# Shaping a minibinder for an SMI1/KNR4 family protein

A tryptophan sits on a strand of the target, an SMI1/KNR4 family protein from Bacteroidota, in a site that combines acidic side chains with aromatic and aliphatic patches.

Target sequence: MNFQYTIHSGDKPIIKIRESELKSLEDLLNTLCIYPHIESVIDEFKVIYENSSDLNDLIEDKYNGYWEDDLLGKSFTVLGYDNGLDVFVNENMIYIEDEYQYPEIPRVKLSMSEFIQTLEDWRDILKSYSKS

The starting binder has 63 residues in three helices: GLSRPERRKRMRARVRKYMFRPMLLAMLKWFGSADEVRRQIRENFSGEDKAFALALLEEILAE

The two are predicted to dock like this:
């Protein structure tokens, strides 16, 4: 992981990221703290990454089409949760937004490869906390 | 196209429909207790995500 963090273990692992500008990433990882769910999310972003030159049909069929962000332009959403977190893509970059706290809490921006690696690192931590 | 609230609503529904059943089956295997799975849902999900996951868990347990 390209950031400083601590893991607070109890009934489940909870990640705390030091950099306050990464708050929405921290919240996303703690939403994805369940091992089979994070595996499905990783696989989904890998498909997007591997098909980045030919996404239009996938975006219309699976992700409900493009939308226009006021700052970034043409974007599409991959994930959304009722806690307010959305994960969307613009120009092959990943953005994580908390709809209830943006813009005061900024979006987190990652390359697709950085995002996938971060999810894989978190998955490996979660797997190490498996029931014994 | 769709308004932003409608797009968020549809994307959240897609995540529930596509991802939650495999997640719950694996949680039952991982935690070994339906009560622990219920607790994990209550702690990690809110709103309709939580309600959907709890209802789907009971459907799975009744199968």

All structures here are computer models, and all effects on binding are predicted from them rather than measured. Each trial makes replacements in the parent sequence, the best binder so far, and they carry forward only if the variant beats it.

## Trial 1

What does V15S/W30Y do?

Result: The modelled interface deteriorates. In helix 1, binder position 15 trades packing against target Leu79 and Tyr81 for a hydrogen bond to the Gly80 backbone. Binder Tyr30 keeps target Tyr35 and Ser130 but exchanges Lys131 for Pro36.

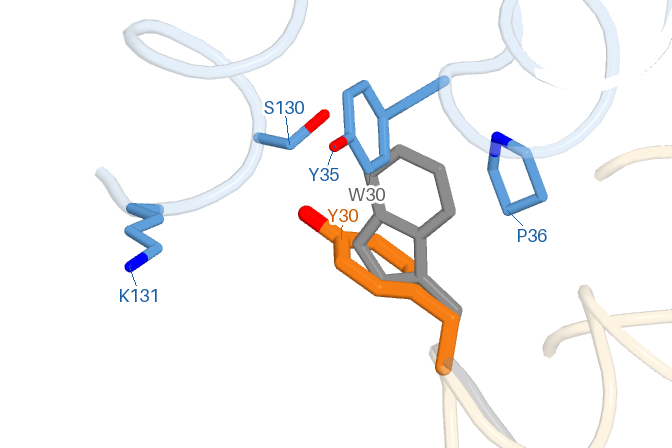
W30Y with the old binder overlaid on the new pose: old side chain gray, new orange, and target Tyr35, Pro36, Ser130 and Lys131 blue. These views use one predicted model apiece and draw its polar contacts as dashes; the text goes by what most predictions agree on, which may be fewer bonds.

## Trial 2

How does Q40R/F45K fare?

Result: Predicted affinity is much lower, and no reliable pose emerges. Binder Gln40 had no steady contact, while loop residue Phe45 lay against target Ile34. A charged lysine may suit that nonpolar neighbour poorly.

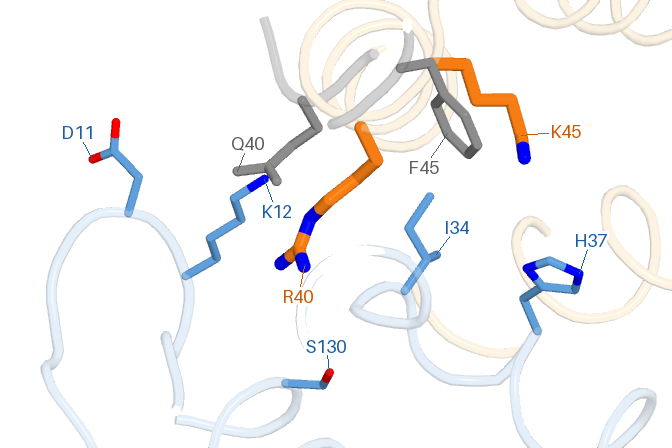
Q40R/F45K with target Lys12, Ile34 and His37.

## Trial 3

What follows from R8Y/R12Y?

Result: The pair is predicted to weaken binding greatly, leaving the binder's placement uncertain. Both arginines formed salt bridges with target Asp86 and Glu99, and binder Arg8 also reached Glu97. Neutral tyrosines cannot supply that charge pairing, a likely reason for the loss.

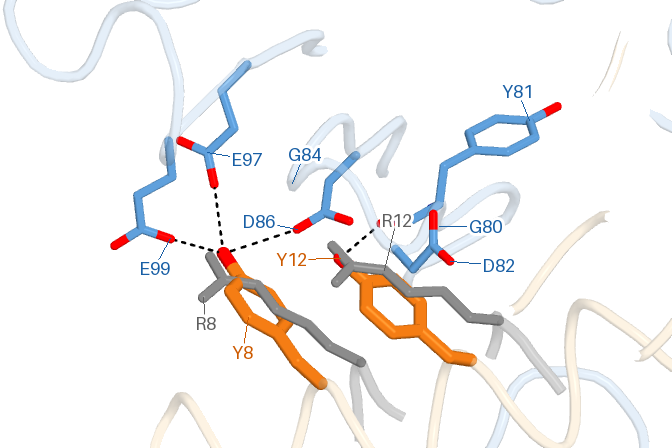
R8Y/R12Y with target Asp86, Glu97 and Glu99.

## Trial 4

How does M19D/Q40R compare?

Result: It comes out behind in the prediction, without a dependable pose. Binder Met19 rested against target His37 and Val41, where burying an aspartate would probably be costly. The effect of Q40R cannot be separated.

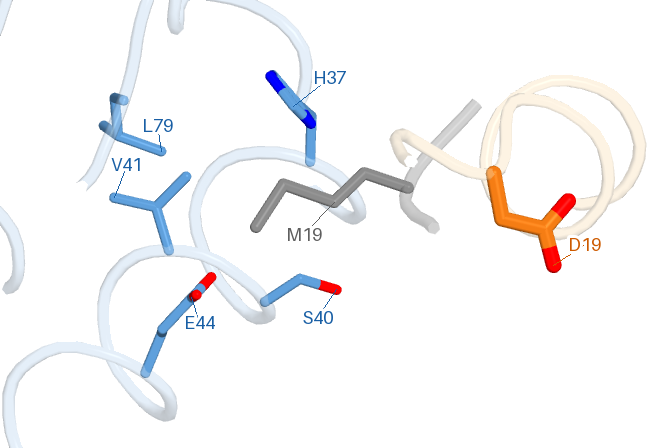
M19D, overlaid on the earlier pose, with target His37, Val41 and Glu44.

## Trial 5

What happens with R16Y/D49K?

Result: Predicted affinity is far lower, and the pose is unresolved. Target Asp82 had a salt bridge with binder Arg16 and backbone-mediated hydrogen bonds with binder Asp49 in helix 3. Disturbing these may outweigh any relief of repulsion between the aspartates.

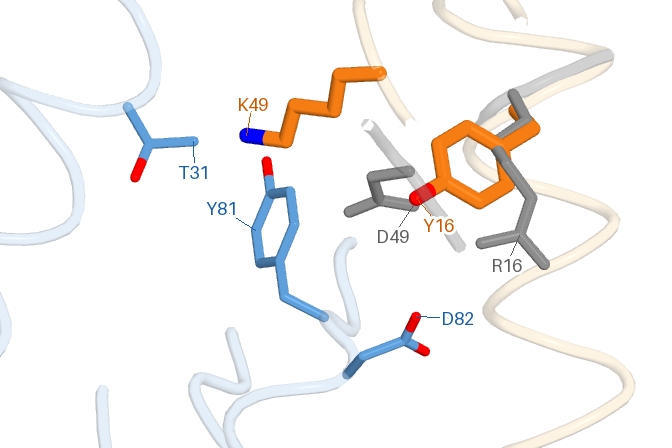
R16Y/D49K with target Tyr81 and Asp82.

## Trial 6

What is the effect of R7Y/R8W/M27F?

Result: The trio is predicted to diminish binding. Binder Tyr7 keeps target Trp67, and Phe27 adds target Pro36 and His37. Binder Trp8 hydrogen-bonds to target Glu99, but the arginine's salt bridges are gone, perhaps costing more than the new packing returns.

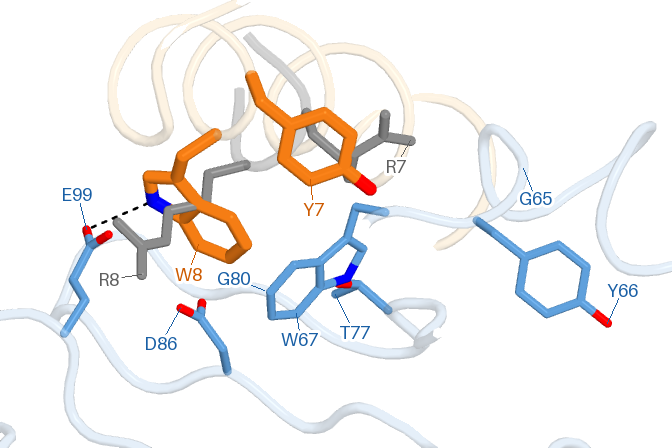
R7Y/R8W with target Trp67, Thr77, Gly80 and Glu99.

## Trial 7

Where does M23W/F31D land?

Result: Behind the parent sequence in the prediction, with no trustworthy pose. Binder Met23 touched target His37, while Phe31 had no steady partner. Tryptophan might crowd the interface, or aspartate destabilize helix 1, but the contacts cannot say.

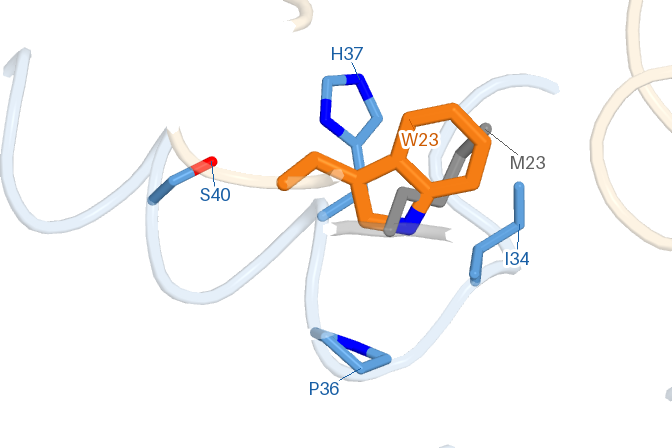
M23W with target Ile34, Pro36, His37 and Ser40.

## Trial 8

What does G1M/V15G/W30Y change?

Result: The modelled interface deteriorates, and the pose shifts. Binder position 1 still has no steady contact, and Tyr30 hydrogen-bonds to target Ser130. Binder Gly15 loses valine's packing against target Leu79 and Tyr81 and may also loosen the helix.

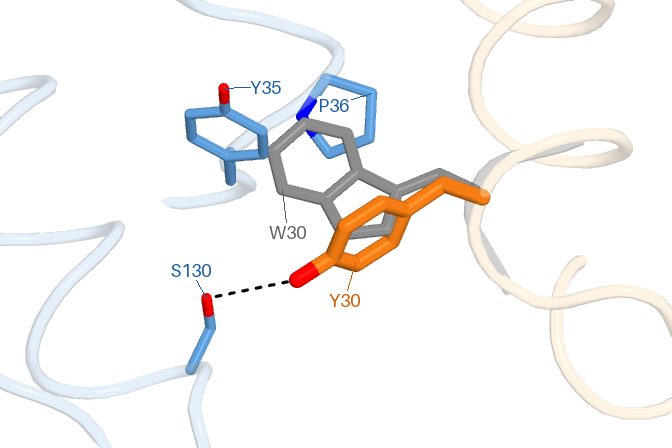
W30Y with target Tyr35, Pro36 and Ser130, the old binder overlaid on the new pose.

## Trial 9

How does M11L/W30T perform?

Result: It is predicted to weaken binding sharply, and the binder cannot be placed reliably. Binder Met11 lay against target Tyr63 and strand residues 77 to 79, and Trp30 against target Tyr35. Branched leucine may fit differently, while threonine offers much less surface than tryptophan.

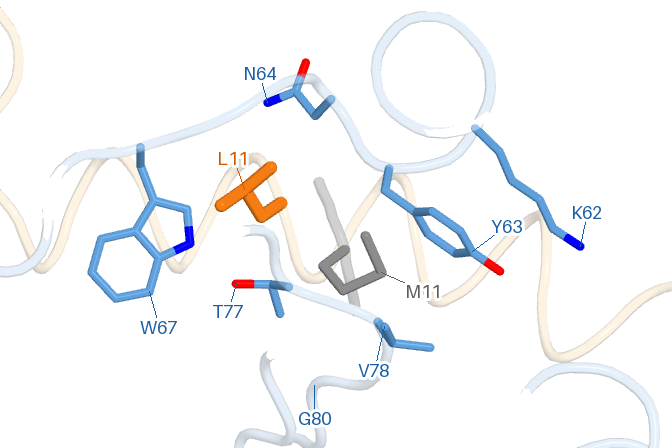
M11L with target Tyr63, Thr77 and Val78.

## Trial 10

What comes of R12E/D49I?

Result: The variant comes out far behind in the prediction, its pose uncertain. Glutamate replaces the arginine paired with target Asp86 and Glu99, probably turning attraction into repulsion. Binder Ile49 also lacks a side chain able to hydrogen-bond with target Asp82.

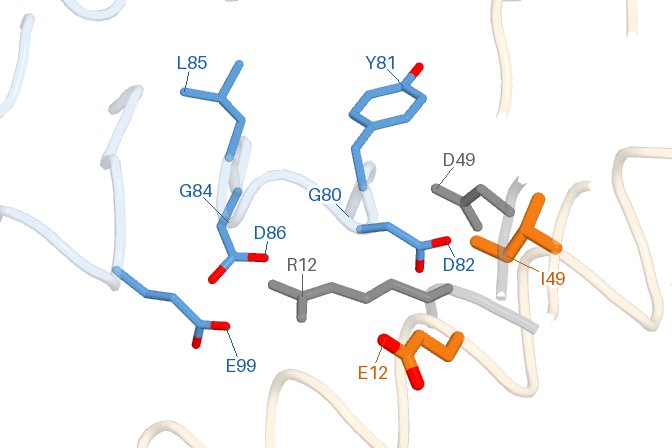
R12E/D49I with target Asp82, Asp86 and Glu99.

## Trial 11

How does M11A/V15S/P22R fare?

Result: The modelled interface improves, and this becomes the parent sequence. In a shifted pose, binder Ala11 meets target Trp67 and Ser15 meets target Tyr63. Where proline had no steady contact, binder Arg22 forms a salt bridge with target Glu44, which releases binder Arg14 and gains a hydrogen bond from binder Tyr18.

Smaller side chains may let helix 1 resettle, but no replacement can take sole credit. V15S also appeared in the unsuccessful first trial, so its companions seem to matter.

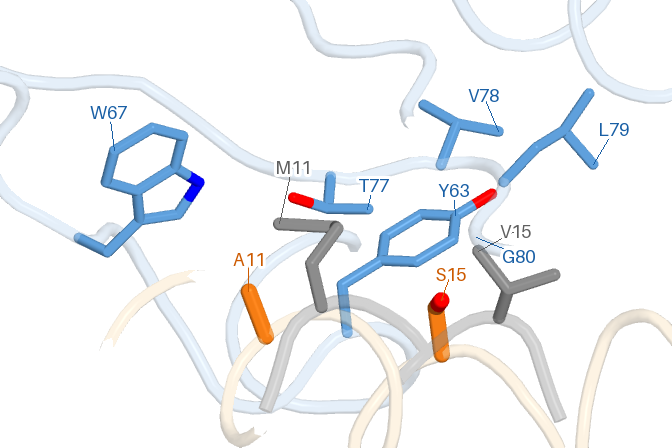
M11A/V15S with target Tyr63, Trp67 and Leu79, the old binder overlaid on the new pose.

## Trial 12

What does R12E/Q40N/S46T do?

Result: Predicted affinity is much lower, with no convincing pose. Binder Gln40 and Ser46 only grazed the target, so reversing the charge beside target Asp86 and Glu99 is the likeliest cause.

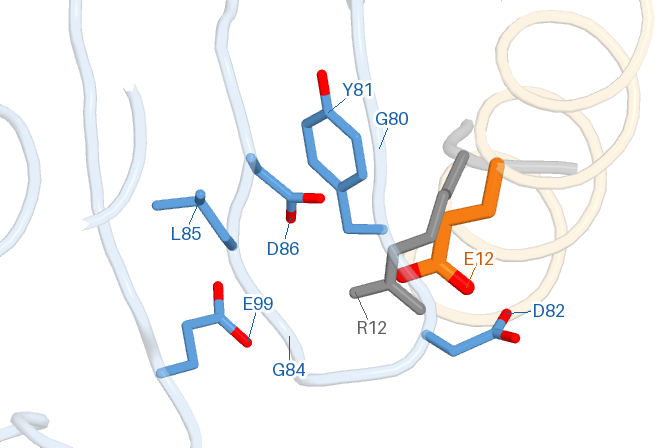
R12E with target Tyr81, Asp86 and Glu99.

## Trial 13

What happens with M19Y/W30Y?

Result: The modelled interface deteriorates markedly. Binder Tyr19 hydrogen-bonds to the backbone of target Gly80 but loses methionine's packing against Val41 and Glu44. Binder Tyr30 retains target Tyr35 and Pro36, which hints that the rigid ring at position 19 is the greater problem.

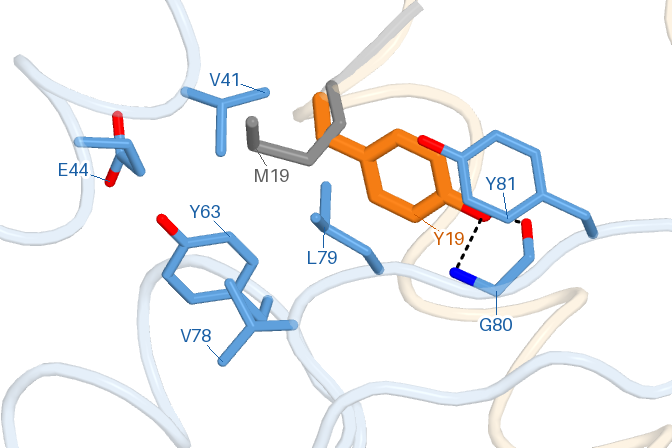
M19Y with target Val41, Glu44, Leu79 and Gly80.

## Trial 14

How does R12S/R14W/M19Q compare?

Result: It is predicted to diminish binding. Binder Ser12 touches target Thr77 but forfeits the salt bridges, and Trp14 stays against target Asn64 without the backbone hydrogen bond. New hydrogen bonds from binder Gln19 to target Gly80 and Tyr81 apparently do not compensate.

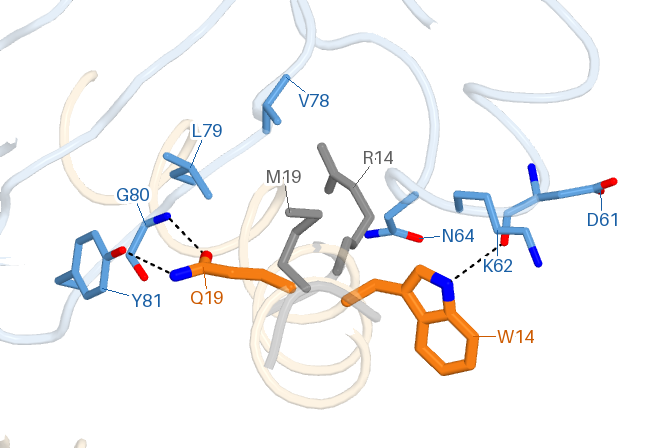
R14W/M19Q with target Asn64, Leu79, Gly80 and Tyr81.

## Trial 15

What follows from R4Y/R12W/M19A?

Result: The design falls far behind in the prediction and has no reliable pose. It removes binder Arg4, which paired with target Asp69 and Asp70, along with binder Arg12. Alanine is also probably too short to fill methionine's place by target Val41, Val78 and Leu79.

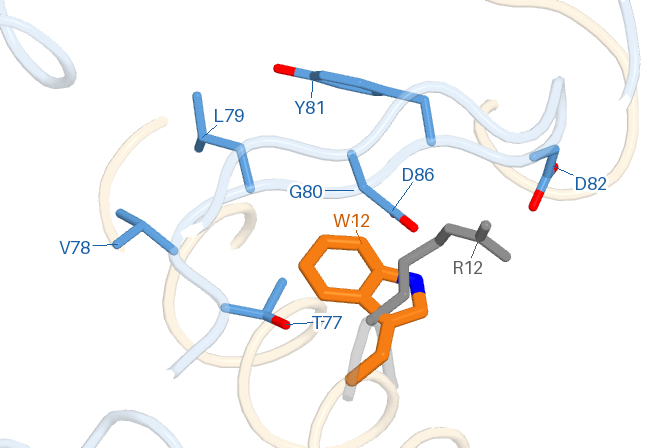
R12W with target Gly80, Tyr81 and Asp86.

## Trial 16

What is the effect of R8Q/R14M/Y18H?

Result: Together they are predicted to weaken binding substantially. Binder Gln8 hydrogen-bonds to target Glu97, but the salt bridges to it and Asp86 disappear. Binder Met14 loses the hydrogen bond to target Asn64, while His18 keeps one to target Glu44. Shedding two positive charges against an acidic site plausibly contributes.

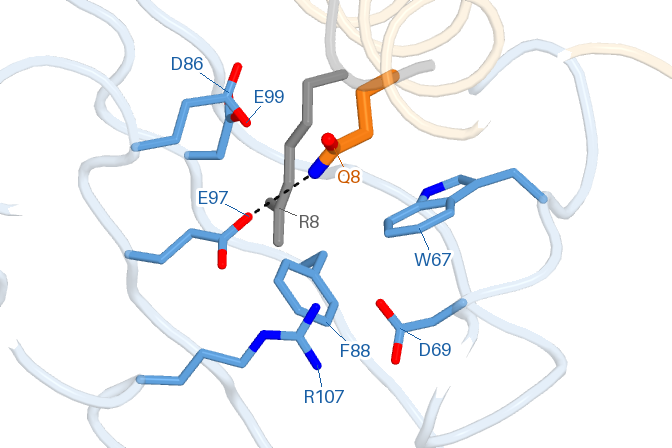
R8Q with target Trp67, Asp86 and Glu97.

## Trial 17

How does M27E/Q40V perform?

Result: Predicted affinity is far lower. Binder Met27 covered target Ile34 and Pro36, whereas glutamate only brushes Pro36, and binder Phe31 loses both. Position 40 gives up just a marginal contact, suggesting that charge on this nonpolar patch is the main cost.

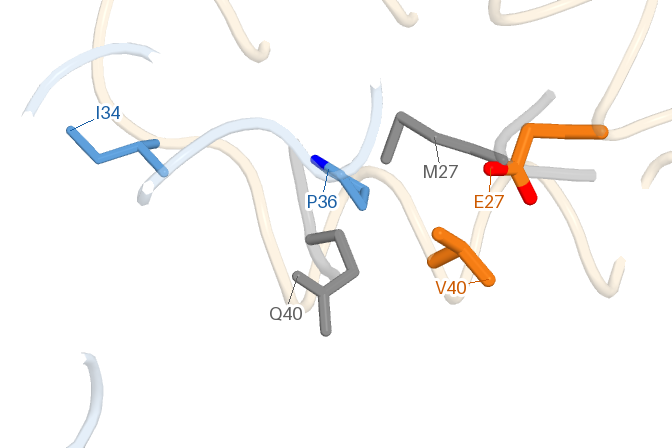
M27E/Q40V with target Ile34 and Pro36.

## Trial 18

What comes of P5R/S46N?

Result: The pair is predicted to boost binding and joins the parent sequence. Binder Arg5 only skims target Glu99, Asn46 stays marginal at target Asp82, and Arg8 gains a hydrogen bond to the backbone of target Glu97. These small changes leave the gain largely unexplained, though added positive charge or removing a helical proline may help.

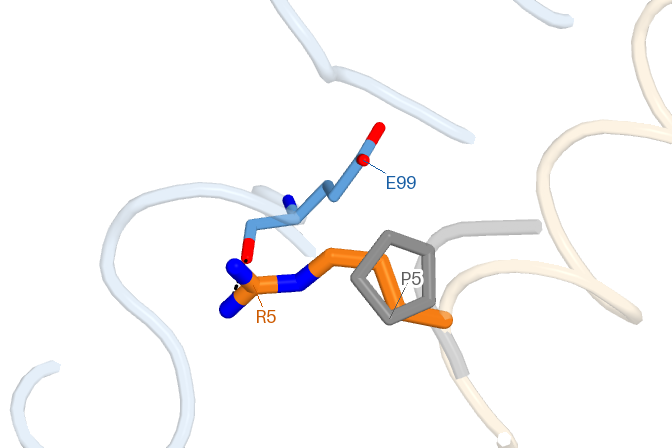
P5R with target Glu99.

## Trial 19

What does R7E/R12Y/F31H change?

Result: It is predicted to diminish binding severely, and the pose becomes uncertain. Binder Arg7 paired with target Asp70, Arg12 with target Asp86 and Glu99, and Phe31 lay against target Ile34 and Pro36. Lost charge pairing and a more polar ring could both contribute.

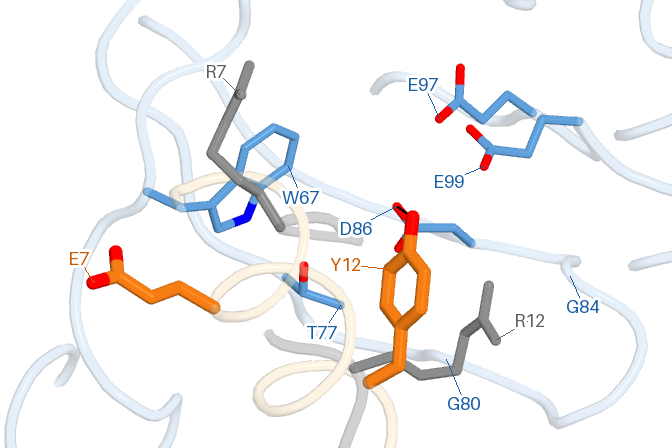
R7E/R12Y with target Trp67, Asp86 and Glu99.

## The best design and what the target wants

The best design comes from trial 18 and carries P5R/M11A/V15S/P22R/S46N. It comes out far ahead of the start in the prediction, with a confidently modelled interface.

Final sequence: GLSRRERRKRARARSRKYMFRRMLLAMLKWFGSADEVRRQIRENFNGEDKAFALALLEEILAE

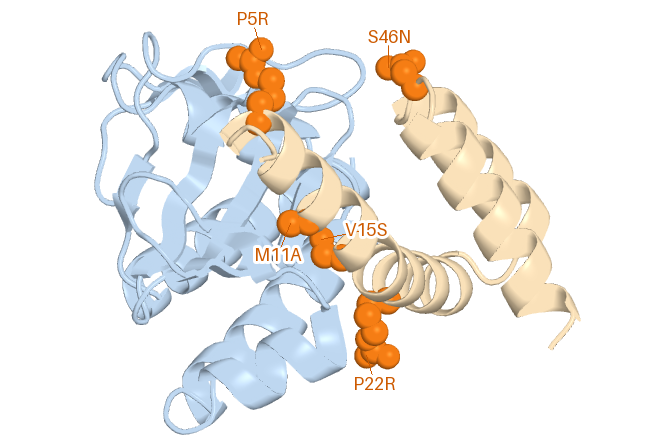
The final complex, with the target pale blue, the binder pale orange and side chains that differ from the start as orange spheres.

The predictions favor a helix that presents arginines to the target's acids. Binder Arg8 and Arg12 engage the target's Asp86, Glu97 and Glu99 cluster, and every variant replacing either fell behind, though always with other replacements present. Binder Arg4, Arg7, Arg16 and Arg22 pair with target Asp69, Asp70, Asp82 and Glu44, respectively. Hydrogen bonds from binder Arg14, Tyr18 and Asp49 complement them.

The predictions also favor small side chains at binder positions 11 and 15 when combined with Arg22, and flexible, nonpolar Met19 against target Val41, Val78 and Leu79. Hydrophobic binder residues Met27, Trp30 and Phe31 cover target Ile34, Tyr35 and Pro36. The models argue against neutralizing or reversing the interface arginines, placing charges on the nonpolar patches, or trading the packing of Met19 for hydrogen bonds.